The target was LptC, a periplasmic protein of the bacterial ABC transporter that exports lipopolysaccharide. The site on it consisted mainly of β-strands and neighbouring loops, and the binder was a miniprotein of 63 residues.

Target sequence: MTAVSKYRYWLPLLPLLALLAGVYWLDKQVQQEIAVAAGNQRHDPDGIMDNFHATKMDLQGVPRFLLSATQMRHYPDHDTTELDFPRVTMLSSERPPLYVNGNRGNVSSRGDEVLFHENVVVRRDAGGDQSAMTLKTEYLRVLPNQDWVNTDRPVTMFNLNTTVHAIGLEMDNKARTMKLLSQVRSEHHVK

Starting binder: DDIEIILVRVYDDDGNLKASAVVIRDEDDNVYVYAYKDGELRAQGKEKGKPWALLFLYMKQVQ

Predicted complex (target, then binder):
């Protein structure tokens, strides 16, 4: 009983100390979050979508451009969108589809530019008077509304028995042209 | 025409449709988003020039 009496004199201080410690800890967490928000608020995502698929159509309801990703994250600081494992299909009534894959990508604020980064592969199946083609690079820029694709990075293109290396590529799908910009070198595979 | 129509589908890990949206951008750069779940319109909005922010805002409400 006597030991309990001693602690009764101090009992009101325990809740007050706990409250002060809690307020101090909460204030410290808030200051840390404010500092992070002030420094990093510009690059925190405000939205995440998994297993994302988008189809862009013309007014006739005909698909023109397909985009998918395993995850899509929106960042409000610059109105940018980041993609995990993006896949793009560019469709035309007159040509085989063009497929683009990469490990990472992003979409511009207006949705008019898609960038592909890391292990970028472009494929087109044979069709009409065009042969099958596979192209590999580390970076690719796609403009869906213009049917335009380009990079300034090294590219390796595989076509039947031929491997072509170049630095830079421009592809105009409307004009049916592909331009290798510099340091073009072909290798023929004997088989 | 400068009008763009985008259909959006989001799937769960089992391959079932989780939510969908229609995104329309008109000639004046107005972006309209209509977000659906279970075949019903659950959210909609309009904003100038911000298709992805508006899409994410209303898709959050139906996911």
């Amino acid at each position: 009983m006597t030991a309990v009496s001693k602690y009764r004199y101090w009992l009101p201080l325990l809740p007050l100390l706990a409250l002060l410690a809690g307020v101090y800890w909460l204030d410290k967490q808030v200051q840390q979050e404010i500092a992070v928000a002030a420094g990093n608020q510009r690059h925190d995502p405000d939205g995440i979508m998994d297993n994302f698929h988008a189809t862009k159509m013309d007014l006739q309801g005909v698909p023109r451009f397909l985009l998918s990703a395993t995850q899509m994250r929106h960042y409000p600081d610059h109105d940018t969108t980041e993609l995990d494992f993006p896949r793009v299909t560019m469709l035309s009534s007159e040509r085989p589809p063009l497929y683009v894959n990469g490990n990472r990508g992003n979409v511009s604020s207006r949705g008019d530019e898609v960038l592909f980064h890391e292990n970028v592969v472009v494929r087109r199946d044979a069709g009409g008077d065009q042969s099958a083609m596979t192209l590999k690079t580390e970076y690719l820029r796609v403009l869906p509304n213009q049917d335009w694709v380009n990079t300034d990075r090294p590219v390796t293109m595989f076509n039947l028995n031929t491997t072509v290396h170049a630095i830079g590529l421009e592809m105009d799908n409307k004009a049916r042209t592909m331009k290798l910009l510099s340091q073009v070198r072909s290798e023929h595979h004997v088989k | 025409d400068d009008i763009e129509i985008i259909l959006v589908r989001v799937y769960d890990d089992d391959g079932n449709l989780k939510a969908s949206a229609v995104v329309i951008r008109d000639e004046d750069d107005n972006v309209y988003v209509y977000a659906y779940k279970d075949g019903e319109l659950r959210a909609q909005g309009k904003e100038k020039g911000k298709p992805w922010a508006l899409l994410f805002l209303y898709m959050k409400q139906v996911q």

The binder's first strand paired with the target's backbone between N51 and M57. Its helix lay across a neighbouring surface that included target M49, M72, H74 and V107, close to the target loop from S108 to G111. All structures and outcomes described here were computed, and none was measured. Each mutant was made from the working design, the best so far, and compared with it.

## Mutant 1: I5V/V8I

Both changes fell in the binder's first strand, where I5 paired its backbone with target M57 and V8 rested against target F52. The prediction put the mutant about level with the starting design, which was retained. V5 kept the pairing and I8 additionally reached target A54. Exchanging one β-branched, strand-favouring residue for another probably disturbed little.

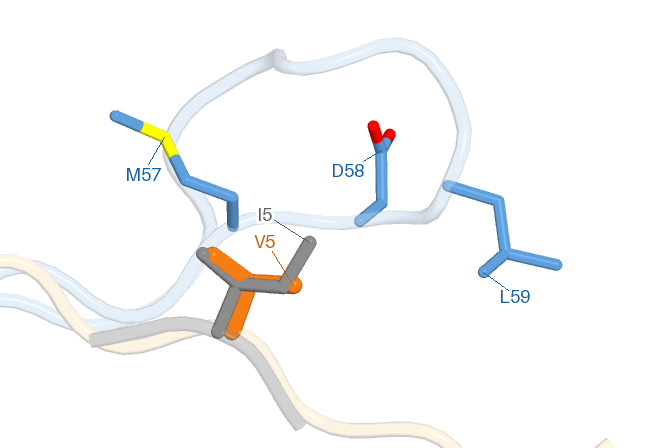
I5V beside target M57, D58 and L59, with the old side chain in gray, the new one in orange and target residues in blue. Dashes in these pictures mark polar contacts in a single prediction; the discussion ignores those that don't recur across predictions.

## Mutant 2: I6T/W52F

Binder I6 lay against target K56. In the helix, W52 touched target F52, M72, V107 and G111 and hydrogen-bonded to the backbone of S108. The mutant came out ahead in the prediction and became the working design, carrying both changes forward.

T6 still met K56. The binder's new phenylalanine kept V107 and G111 and gained T81, but gave up the tryptophan's other contacts; binder E4 also lost a hydrogen bond to target N145. A smaller ring may have sat more easily here, or threonine may have better suited a lysine neighbour. The two effects could not be separated.

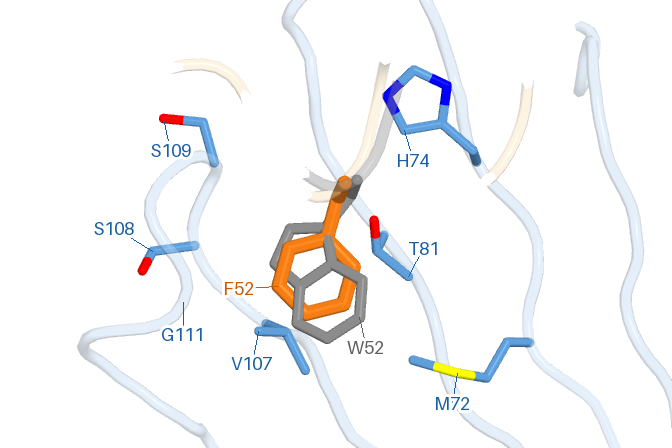
W52F among target M72, H74, T81, V107, S108, S109 and G111.

## Mutant 3: E4R

In the working design, binder E4 formed a salt bridge with target K56. Reversing its charge gave a mutant that was inferior by the score. R4 lost the bridge and only grazed target N145. Placing a positive side chain near the lysine probably turned an attraction into a repulsion.

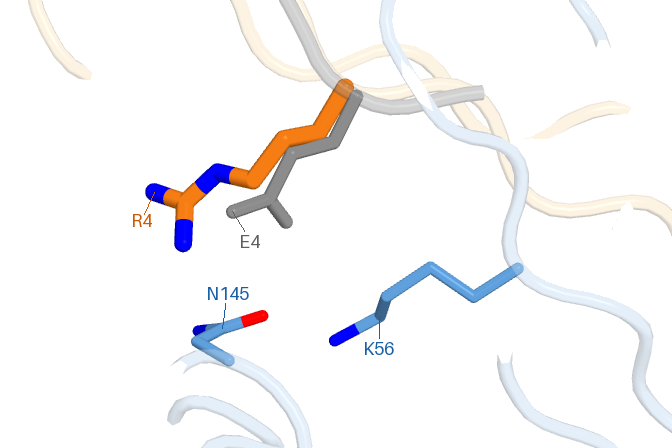
E4R with target K56 and N145.

## Mutant 4: I5Q/D13L

Binder I5 paired with the backbone of target M57, while D13, in the loop after the strand, hydrogen-bonded to target N51. The predicted effect was negative. Q5 preserved the pairing, but L13, with no polar group on its side chain, merely brushed N51. The lost hydrogen bond was a plausible cause, though glutamine's weaker preference for strands could also have contributed.

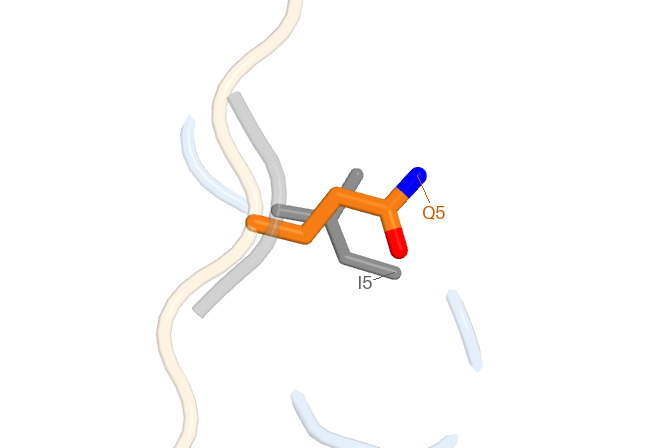
I5Q, with no target residue near enough to be drawn.

## Mutant 5: A53W/F56R

In the binder's helix, A53 made only glancing contact with target H74 and D79. F56 nestled among target G47, I48, M49, M72, R73, H74 and T81. This mutant came out far behind in the prediction.

W53 leaned on H74. R56 touched G47 and H74 and formed a salt bridge with target D46, but abandoned the rest of the phenylalanine's pocket, and binder F52 lost target T81. The new charge pair apparently could not repay the loss of nonpolar packing, although the bulky tryptophan may have shared the blame.

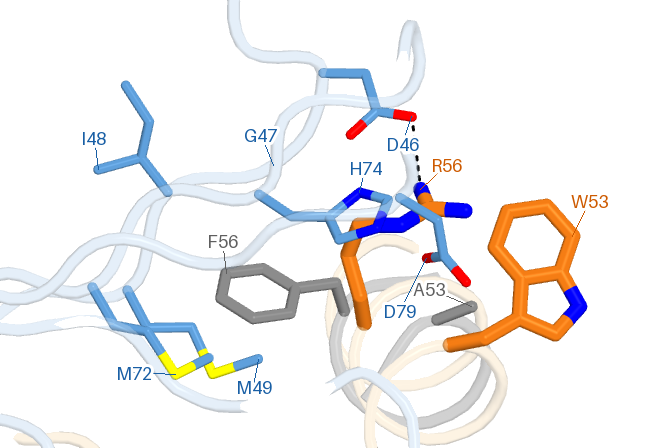
F56R and A53W with target D46, G47, I48, M49, M72, H74 and D79.

## Mutant 6: E4Y

Tyrosine replaced binder E4, the salt-bridge partner of target K56. The score was essentially unchanged, and the working design kept its glutamate. Y4 lay against K56, and binder I3 gained contact with target L59. An aromatic ring can associate favourably with lysine, which may have made up for the missing bridge.

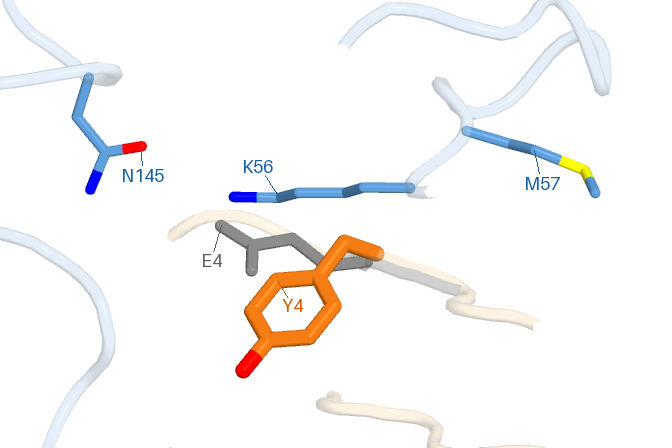
E4Y near target K56, M57 and N145.

## Mutant 7: N16S/F56R

Binder N16 sat in a loop with no lasting target contact, whereas F56 filled the pocket around target M49 and M72. By the score, the mutant was inferior.

S16 remained out of contact. R56 again bridged to target D46 and hydrogen-bonded to H74, leaving most of the pocket behind. Binder E4 regained target N145, but D12 lost a backbone hydrogen bond to target N51 and binder F52 lost T81. With both F56R mutants faring poorly, removal of the ring was the likeliest common cause.

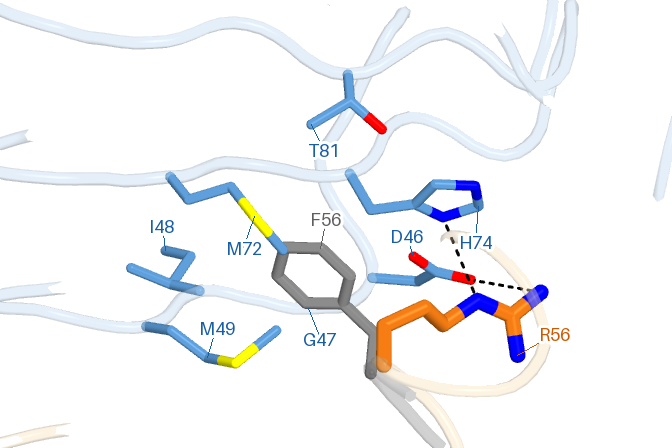
F56R with target D46, G47, I48, M49, M72, H74 and T81.

## Mutant 8: Q63R

The binder's last residue, Q63, lightly touched target I48 and M49. Arginine there had a negative predicted effect. R63 made no persistent contact with the target. A long, charged side chain may have been a poor match for these nonpolar neighbours, but so faint an original contact explained little.

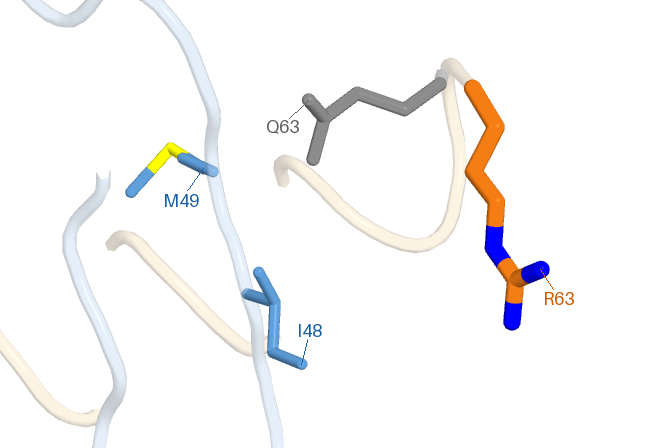
Q63R beside target I48 and M49.

## Mutant 9: E4L/K60T

Binder E4 bridged to target K56, and K60, near the end of the helix, hydrogen-bonded to the backbone of target D46. The mutant fell behind in the prediction. L4 had no steady partner, and the shorter T60 scarcely reached target D46 and G47. Polar links had thus gone from both ends of the interface without replacement, and either loss could have mattered.

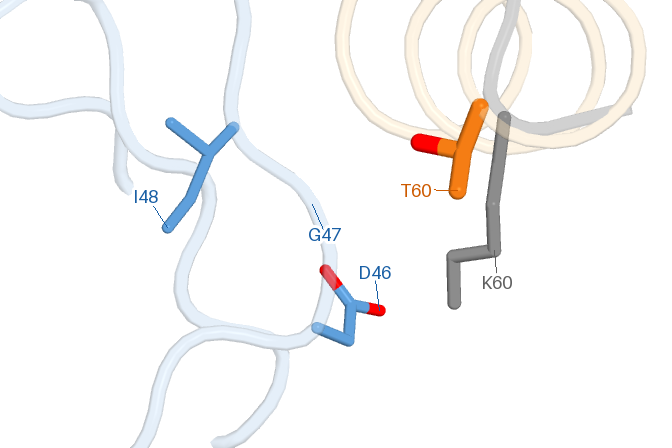
K60T near target D46, G47 and I48, with the old binder overlaid on the new pose.

## Mutant 10: L7K/D29L

Binder L7 paired its backbone with target T55 and rested against M57. D29, in the third strand, formed a salt bridge with target R110. The predicted effect was neutral, and neither change was kept. K7 retained both contacts, perhaps because lysine's aliphatic stem could stand in for leucine. L29 lost touch with the target, suggesting that the bridge to R110 contributed little.

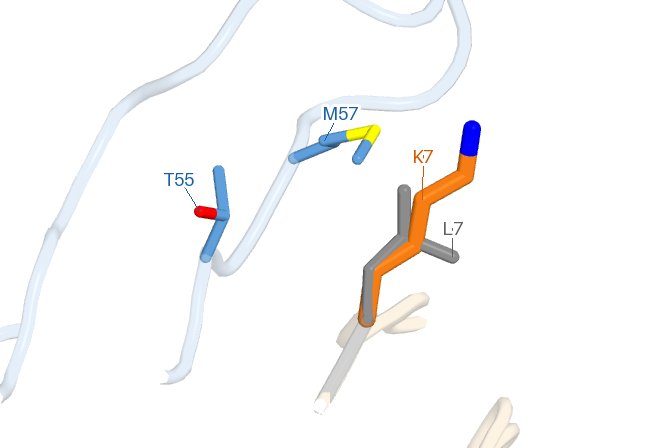
L7K with target T55 and M57.

## Mutant 11: Y11F

Binder Y11 hydrogen-bonded to target N51 through its backbone and laid its ring against H53. Removing the hydroxyl left the score about where it had been, so tyrosine stayed. F11 kept the same contacts, none of which evidently needed that group. Binder Q63 gained a hydrogen bond to the backbone of target I48, without a net benefit.

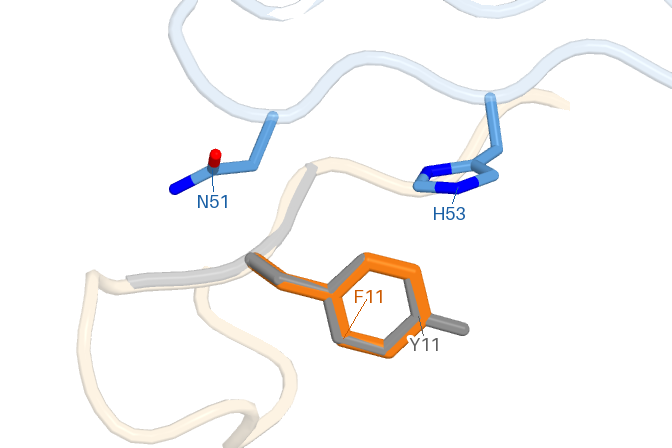
Y11F with target N51 and H53.

## Mutant 12: Q63W

Tryptophan took the place of binder Q63, which skimmed target I48 and M49. The result was inferior by the score. W63 only brushed I48, so the large ring found no pocket. Like arginine, it may have been too big for this position, although the contacts gave no firm explanation.

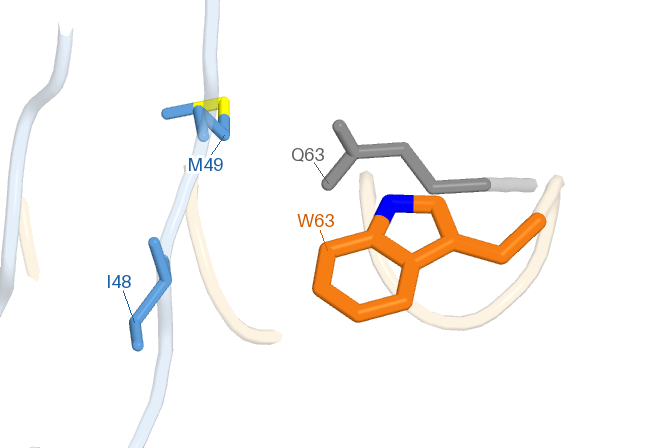
Q63W beside target I48 and M49.

## Mutant 13: L7Q/K60Y

Binder L7 met target T55 and M57, and K60 hydrogen-bonded to the backbone of target D46. In the prediction, this mutant came out behind.

Q7 kept the leucine's contacts, whereas Y60 held none steadily. Binder E4 regained target N145, but D12 lost its bond to target N51 and L55 lost contact with target F52. As in mutant 9, the setback accompanied removal of K60, which pointed to the lysine without isolating it.

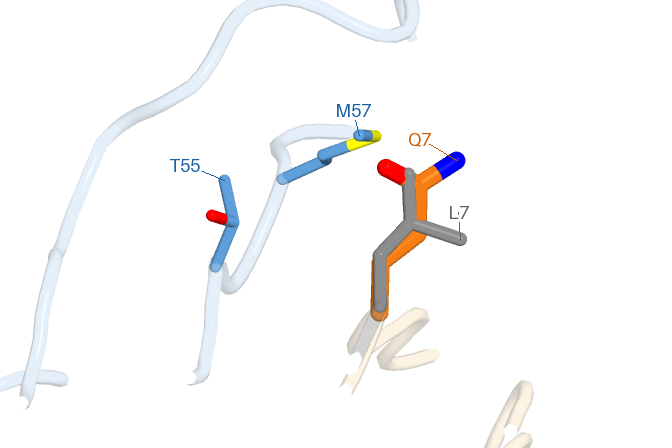
L7Q with target T55 and M57.

## Mutant 14: L7H/G49D

Alongside another change at binder L7, the neighbour of target T55 and M57, aspartate replaced G49, a loop residue just within reach of target R110. The prediction showed no real difference, and the working design stood. H7 preserved the strand contacts, and D49 formed a salt bridge with R110. Charge pairs on a protein surface compete with water, which might explain why this one brought no evident gain.

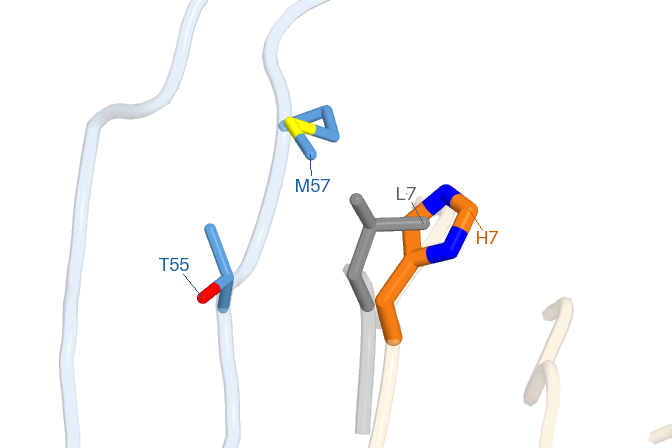
L7H with target T55 and M57.

## Mutant 15: R25Y/Q63I

Binder R25 hydrogen-bonded to the backbone of target R110, bringing like charges close together, while Q63 grazed target I48 and M49. The mutant scored on a par with the working design and was not adopted. Y25 also hydrogen-bonded to R110, and I63 kept the faint terminal contacts. Relieving the charge repulsion seemed to matter little, unless the second change masked a benefit.

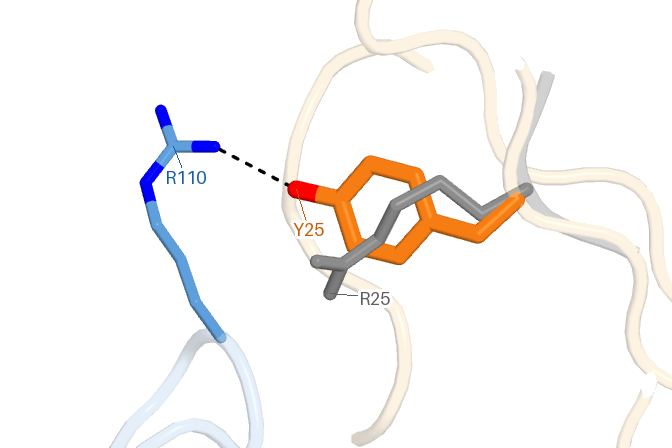
R25Y with target R110.

## Mutant 16: D1M

The binder's first residue, D1, had only marginal contact with target L59. Methionine made no appreciable difference to the prediction and was not carried forward. M1 touched L59 just as lightly, probably because the chain end was too mobile to bury a nonpolar side chain.

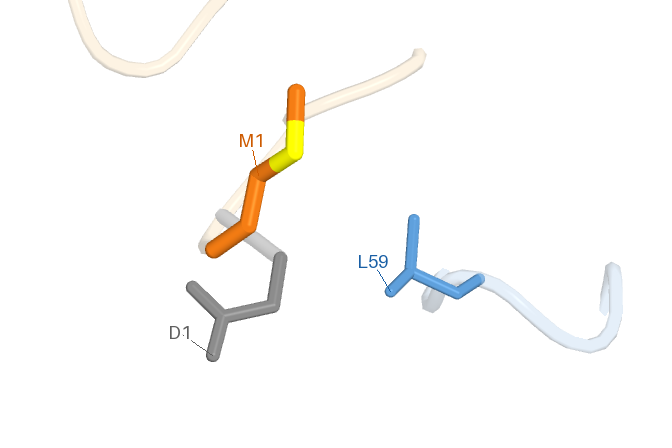
D1M near target L59.

## Mutant 17: F52M

Binder F52, introduced in mutant 2, sat against target T81, V107 and G111. The predicted effect of methionine was positive, and this mutant became the working design.

M52 kept those neighbours, added target S109 and formed a backbone-to-backbone hydrogen bond with it. Binder E4 regained its bond to target N145 and Q63 bonded to the backbone of target I48, while L55 lost target F52. A flexible, unbranched side chain probably let the helix settle against the target loop more closely than a rigid ring had allowed.

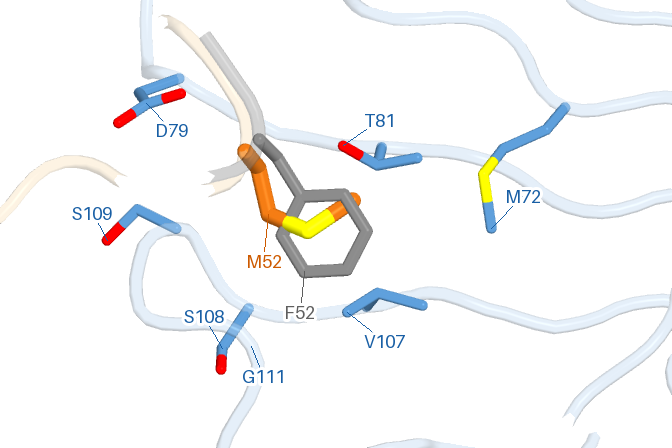
F52M among target M72, D79, T81, V107, S108, S109 and G111.

## What the target favoured

Mutant 17 was the best design overall. It differed from the start by I6T/W52M, was far superior to it by the score, and had a confidently predicted interface.

Final binder: DDIEITLVRVYDDDGNLKASAVVIRDEDDNVYVYAYKDGELRAQGKEKGKPMALLFLYMKQVQ

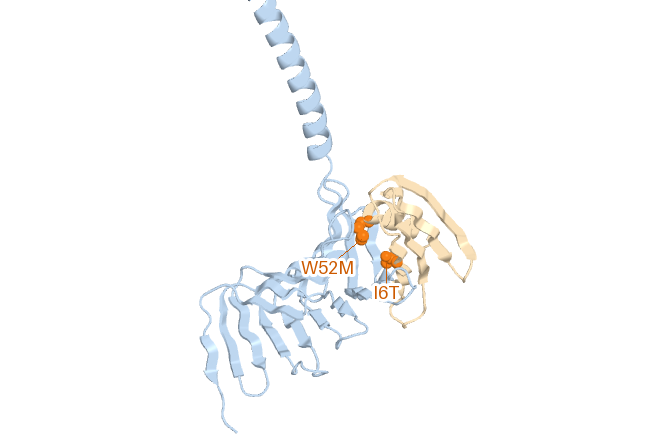
The whole final complex, with the target pale blue, the binder pale orange and the side chains that differ from the start as orange spheres.

The predictions favoured a binder strand paired with target N51, H53, T55 and M57 through binder positions 11, 9, 7 and 5. This pairing survived varied side chains, especially at position 7. Beside target K56, position 4 accepted glutamate or tyrosine, and position 6 carried threonine, whose separate contribution remained unknown.

On the helix, they favoured phenylalanine at position 56, in the pocket by target M49 and M72, and a flexible, nonpolar methionine at 52, against target V107 and the adjoining loop. Binder V10, L55 and M59 also covered target M49 but were never varied. K60 and D13, which hydrogen-bonded to target D46 and N51, appeared worth keeping, though both were changed only in double mutants.

Adding or removing charge pairs around target R110 had little apparent effect. What the predictions argued against was arginine at binder position 4, arginine or tryptophan at 63, and trading the aromatic packing at 56 for a salt bridge.